Student: A tryptophan stands out among the charged residues at this site on the target, a bacterial phage P1-related protein.

The target sequence: MNEATDWLPPLVLFRDYDGDWDRYLNALYGWFKQDFIDSKPVFQGKRLGLKRHPLTHGKEATFWHMISEGKDEASRTPDFRRCERIRWPRPVIEHNEAPKVKWWVSVKRNENRIHIWLEDEDYIVVLADRKGFLLPWTAFLITREHTRRKLRKEYEAYWKNRPQKG

The starting nanobody: EVQLVESGGGLVQPGGSLTLSCAASGFIVSKVVMAWYRQAPGKKRELVAGIDANLNTRYMDSVKGRFTISRDNAKNSVYLQMNSLRAEDTAVYYCAALVKRSGILIYYWGQGTLVTVSS

Computed backbone of the complex, before any changes:
Amino acid sequence: MNEATDWLPPLVLFRDYDGDWDRYLNALYGWFKQDFIDSKPVFQGKRLGLKRHPLTHGKEATFWHMISEGKDEASRTPDFRRCERIRWPRPVIEHNEAPKVKWWVSVKRNENRIHIWLEDEDYIVVLADRKGFLLPWTAFLITREHTRRKLRKEYEAYWKNRPQKG
Amino acid sequence: EVQLVESGGGLVQPGGSLTLSCAASGFIVSKVVMAWYRQAPGKKRELVAGIDANLNTRYMDSVKGRFTISRDNAKNSVYLQMNSLRAEDTAVYYCAALVKRSGILIYYWGQGTLVTVSS
Repeated sequence: MNEATDWLPPLVLFRDYDGDWDRYLNALYGWFKQDFIDSKPVFQGKRLGLKRHPLTHGKEATFWHMISEGKDEASRTPDFRRCERIRWPRPVIEHNEAPKVKWWVSVKRNENRIHIWLEDEDYIVVLADRKGFLLPWTAFLITREHTRRKLRKEYEAYWKNRPQKG
Repeated sequence: EVQLVESGGGLVQPGGSLTLSCAASGFIVSKVVMAWYRQAPGKKRELVAGIDANLNTRYMDSVKGRFTISRDNAKNSVYLQMNSLRAEDTAVYYCAALVKRSGILIYYWGQGTLVTVSS
């Protein structure tokens, strides 16, 4: 048993909603609201905001990013693996210093991106840092080995000349 | 216009096999969630199997291991291979698609195809 991840909630399964997409979507959004709107996650003492626009069906862009795969809104479609893990981003953000969790910062398009990687589950949460204002950006499963290797190299490079918390 | 046309239903003996087909037009099946549902007389329509754009599949427990959902992108079609059929699998089977229209996700349904499992 890996007690370092006993804080992960169960998956939210589509089959538990008899394939009723509206019921499933409403349940997913209910958890998103609870985890990101009704209260805000905290990353290392900083409370997160939320990317609201564009709104789709009155739901925030971050919600759709969390349940869907695709590079833009036109190509974005729900992904079962992301939908099922809707409850994972909040505790992963808040347990960023847990033994099995790796975090680091990289620069993308002149913006700091905070990566929080639950390595044993190949699950990663990405936050955008906009001059100290943190936003959940995306969360996804790592499915390809070259991506895993790239992320590990980024992690190692970030910490190479930095003190680890300890 | 979005259209879903099911075919392949029929009468089959218990333990038998049947393949359902769903030909889609008006959207690209590889870019949406596709699913098979069934409805037995007097019962609610229930999910049988689903497949997302990344080929992740999900099944109801009672069909897992017996049914297989698949997709043919070239034919813009989705299939349900049904093996080891049982009397309780008797139902009208519907193909469904979760299609994005004007930023809204909408379920579209076919007309259904009847599967009867009987001795």

How do they meet?

Tutor: That tryptophan, target W21, lies against the nanobody's CDR3, while CDR2 covers target D79, F80 and R81. Numbering is sequential along each chain. Every structure and binding effect here is computed, not measured.

Student: Briefly, what does N56D+G103D do to binding?

Tutor: It is predicted to improve it, and this design becomes the current lead. In CDR2, D56 trades hydrogen bonds to target D79 and R81 for a salt bridge with R81. In CDR3, D103 gains a backbone hydrogen bond with target H57. Either substitution could be responsible.

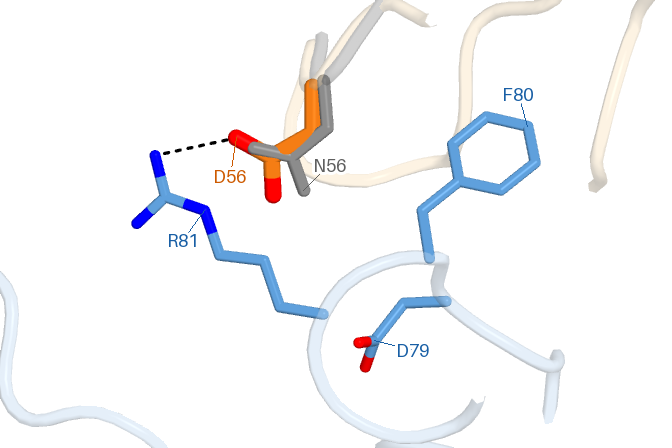
N56D beside target D79, F80 and R81, with the old side chain gray, the new orange and target residues blue. Here and below, any dashes link polar atoms that lie close in one sampled model; some don't hold up in repeat predictions, and the text doesn't count them.

Student: What is the expected outcome of L98K+S102Y?

Tutor: Binding is predicted to diminish greatly. In CDR3, L98 rests against target W21, while S102 only grazes the target. No reliable pose emerges, so it is only an inference that a charged lysine suits the tryptophan contact poorly.

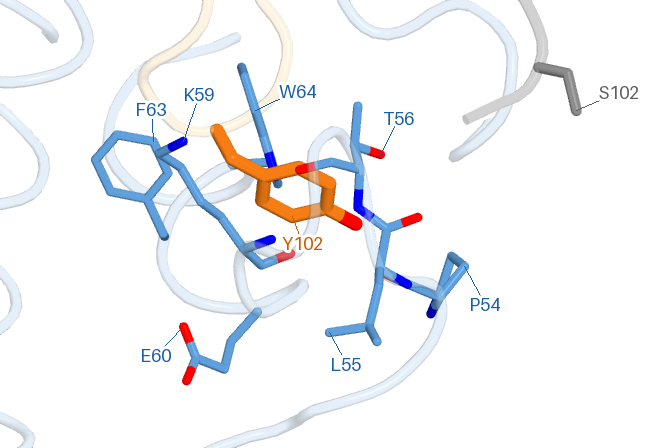
S102Y overlaid on the earlier pose, near target L55, T56 and W64.

Student: Is I51V+R58S better, worse or equivalent?

Tutor: About equivalent in the predictions, so the lead stays. Both sit in CDR2, where either residue at 51 hardly reaches target F80. S58 still contacts F80 but sheds both a salt bridge with target E84 and a like-charge encounter with target R81, changes that may cancel.

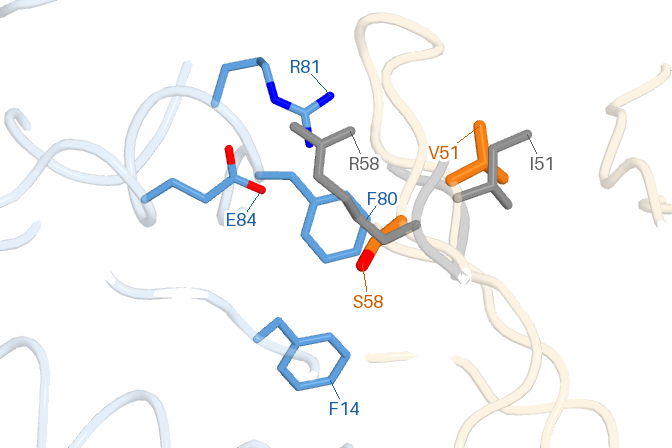
R58S and I51V with target F14, F80, R81 and E84.

Student: How does I51W+K100L affect binding?

Tutor: It is predicted to impair it severely, leaving no dependable pose. Leucine cannot make the hydrogen bond from CDR3's K100 to the backbone of target E73, and tryptophan may crowd CDR2. Their effects cannot be separated.

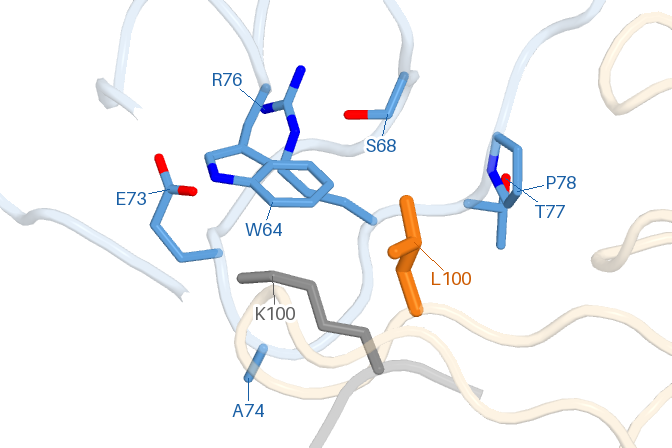
K100L near target W64, E73 and P78.

Student: What should I expect from K31R+V33I?

Tutor: The predicted outcome is improved binding, and both CDR1 substitutions join the lead. Position 31 keeps its backbone hydrogen bond to target T77. Position 33 shifts from target W21 to P78 and F80, where the larger isoleucine may fit the nonpolar surface better. Binder K100 also gains a hydrogen bond to target T56.

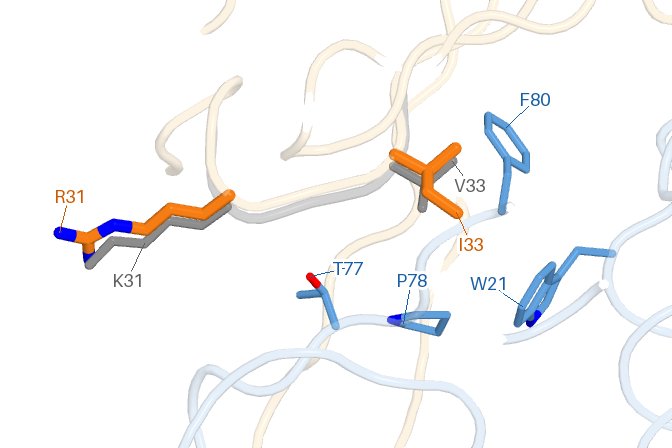
V33I and K31R with target W21, T77, P78 and F80.

Student: How would you rate D56F+L98V?

Tutor: A far worse binder, by prediction, with no trustworthy placement. Phenylalanine cannot keep the salt bridge to target R81, and the shorter valine may reach target W21 less well.

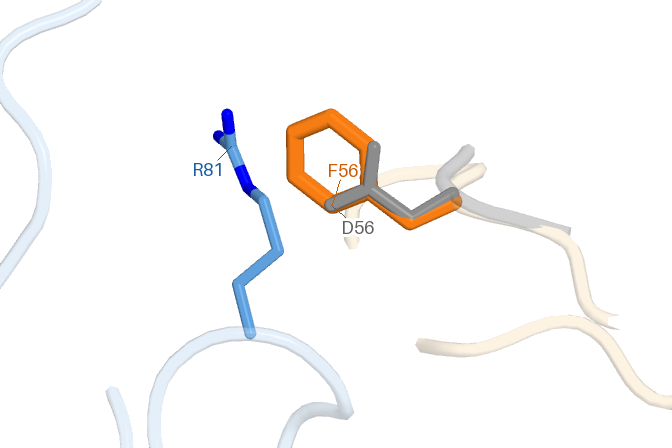
D56F beside target R81.

Student: And L105G+Y107R, briefly?

Tutor: Essentially no predicted effect, so neither is kept. These CDR3 positions lose their steady contacts, 105 with target H57 and W64, and 107 with target W21. Binder D61 also loses its salt bridge to target R15. Neighbors may compensate: binder L98, K100 and I106 pick up target F14, W64 and W21, respectively.

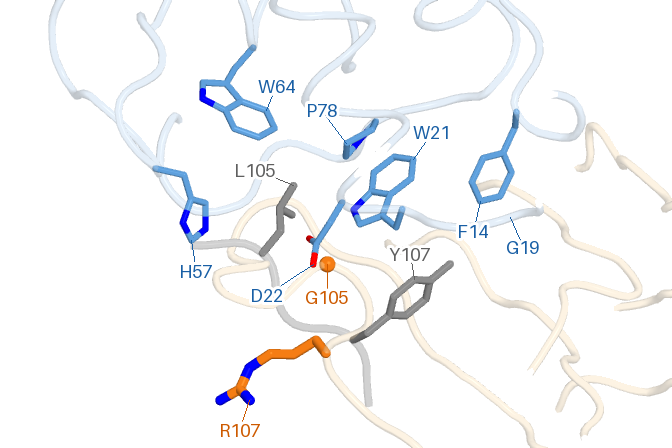
Y107R and L105G near target W21, H57 and W64.

Student: What is the likely result of I51V+Y59W?

Tutor: Binding is expected to stay about the same, and the lead stands. Before and after, these CDR2 positions merely brush target F80 and R15, respectively. Binder K100 loses its hydrogen bond to target T56 at no evident cost.

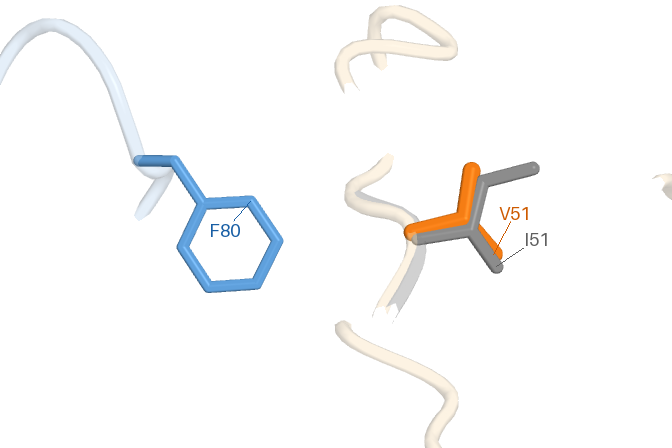
I51V beside target F80.

Student: Where does L98I+D103H fall against the current lead?

Tutor: It is modelled as a far worse binder. I98 still meets target W21, and H103 keeps the backbone bond with target H57 while adding a hydrogen bond to target L55. Binder I33 loses contact with target F80, but the contacts do not readily explain so large a drop.

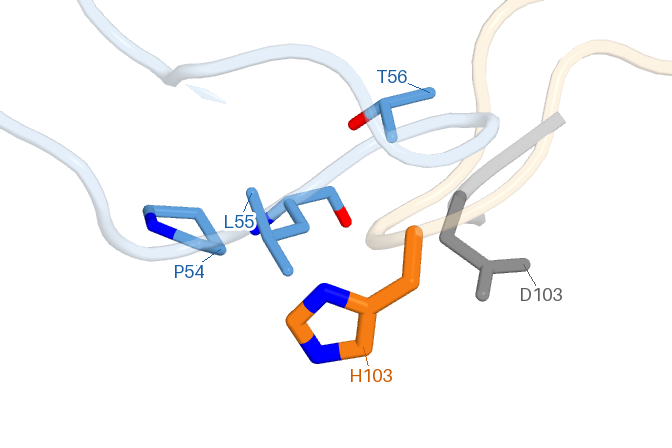
D103H near target P54, L55 and T56.

Student: What does D52T+L98G do?

Tutor: It sharply impairs predicted binding, and the pose becomes uncertain. In the lead, CDR2's D52 hydrogen-bonds to the backbone of target F80, despite the nearby acid of target D79. Threonine may disturb that bond, while glycine at 98 leaves no side chain for target W21.

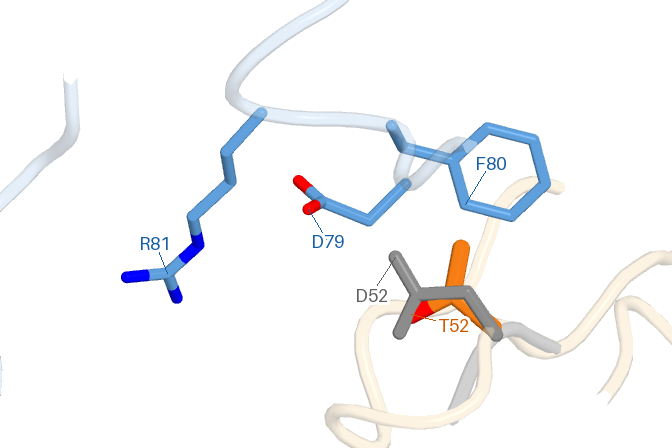
D52T overlaid on the earlier pose, with target D79, F80 and R81.

Student: What is expected of D56N+L105F?

Tutor: The predicted outcome is diminished binding. N56 regains hydrogen bonds to target D79 and R81 but surrenders the salt bridge. F105 keeps target H57 and W64 and adds P78. The lost charge pairing may matter more than the added contacts.

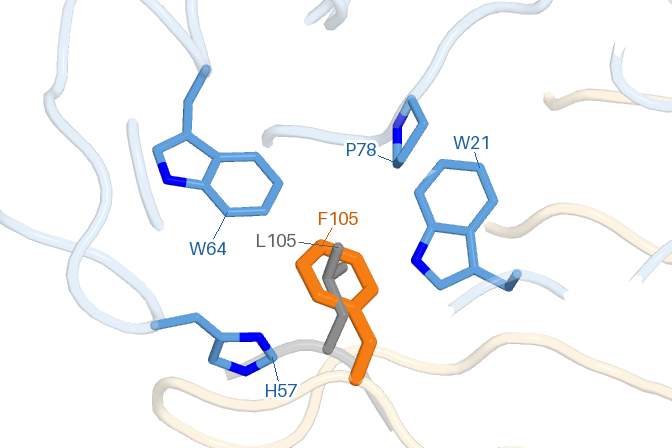
L105F among target W21, H57, W64 and P78.

Student: And D56N+L105Y: better, worse or equivalent?

Tutor: A worse binder, as computed. Tyrosine makes the same contacts as phenylalanine, and both designs lose binder K100's hydrogen bond to target T56. The shared D56N is a plausible cause, though an aromatic ring at 105 could also cost something.

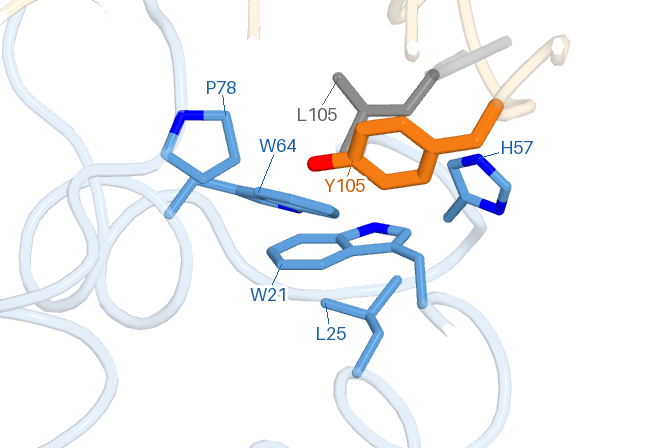
L105Y among target W21, L25, H57, W64 and P78.

Student: What happens to binding with D56W+L105N?

Tutor: It is predicted to suffer badly, with no credible pose to inspect. Tryptophan removes the charge facing target R81, and asparagine puts a polar group where leucine lies against target H57 and W64. Either could hurt.

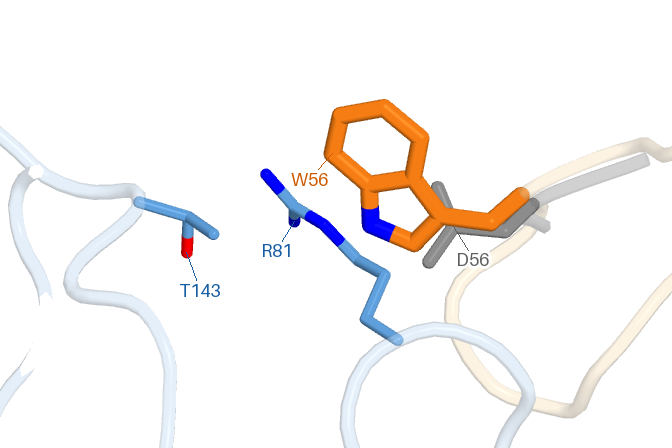
D56W near target R81 and T143.

Student: What outcome is likely for D56N+R58E?

Tutor: Binding is predicted to improve, making this the current lead. R58 holds a positive charge near target R81, whereas E58 forms salt bridges with both target R15 and R81, although it sits near target E84. N56 hydrogen-bonds to target D79 and lies against F80 and R81. Since the other D56N designs fare worse, E58 plausibly drives the gain by taking over the pairing with R81.

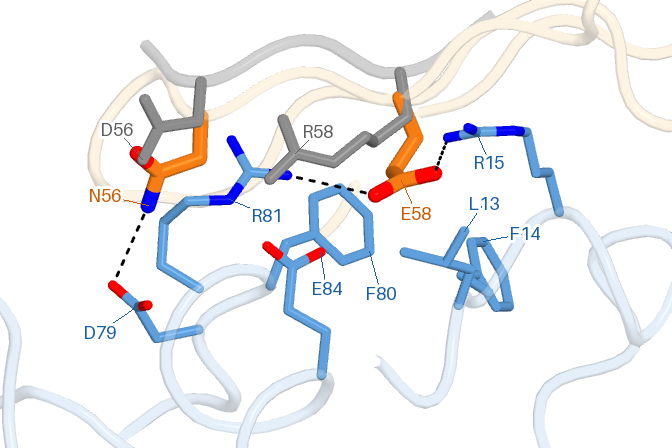
R58E and D56N with target R15, D79, F80, R81 and E84.

Student: How does N54D+L105T compare?

Tutor: It is expected to be a far worse binder. CDR2's N54 hydrogen-bonds to target D79, whereas D54 puts a negative charge beside target E69 and D79, suggesting repulsion. T105 also loses contact with target P78, while keeping W21.

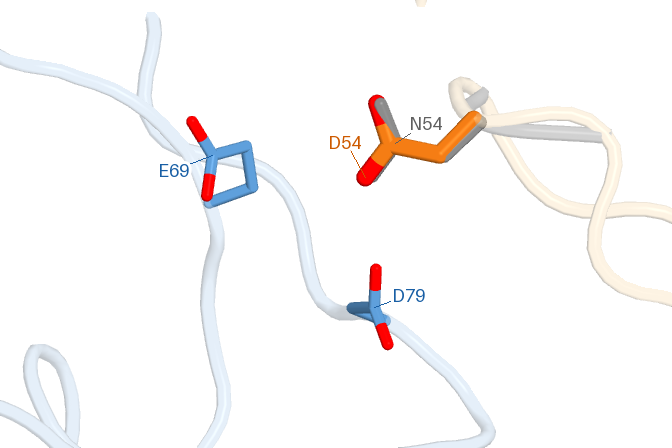
N54D beside target E69 and D79.

Student: Which design is best overall?

Tutor: The one carrying K31R+V33I+R58E+G103D, with position 56 back at asparagine. It is predicted to bind far better than the start, with a confidently modelled interface.

Its sequence: EVQLVESGGGLVQPGGSLTLSCAASGFIVSRVIMAWYRQAPGKKRELVAGIDANLNTEYMDSVKGRFTISRDNAKNSVYLQMNSLRAEDTAVYYCAALVKRSDILIYYWGQGTLVTVSS

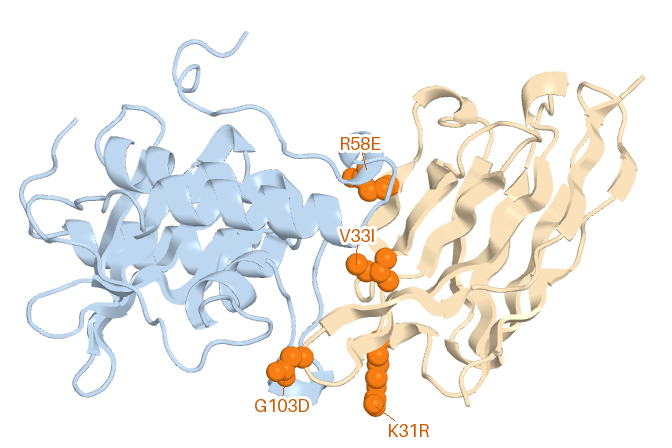
The final complex, with the target pale blue, the binder pale orange and side chains that differ from the start as orange spheres.

Student: So what does this target want from a binder?

Tutor: The predictions favor an acidic side chain facing target R81, at binder position 56 or, better still, 58, where glutamate also reaches target R15. They favor neutral hydrogen-bonding residues at 54 and, alongside E58, at 56, with D52 holding the backbone of target F80. Nonpolar contact comes from binder I33 on target F80 and L98 on target W21, while D103 meets target H57 through its backbone.

They disfavor an acid at 54, bulky aromatics at 56 and replacing L98, since every such design fares far worse. Because the substitutions come in pairs, each of these preferences remains an inference.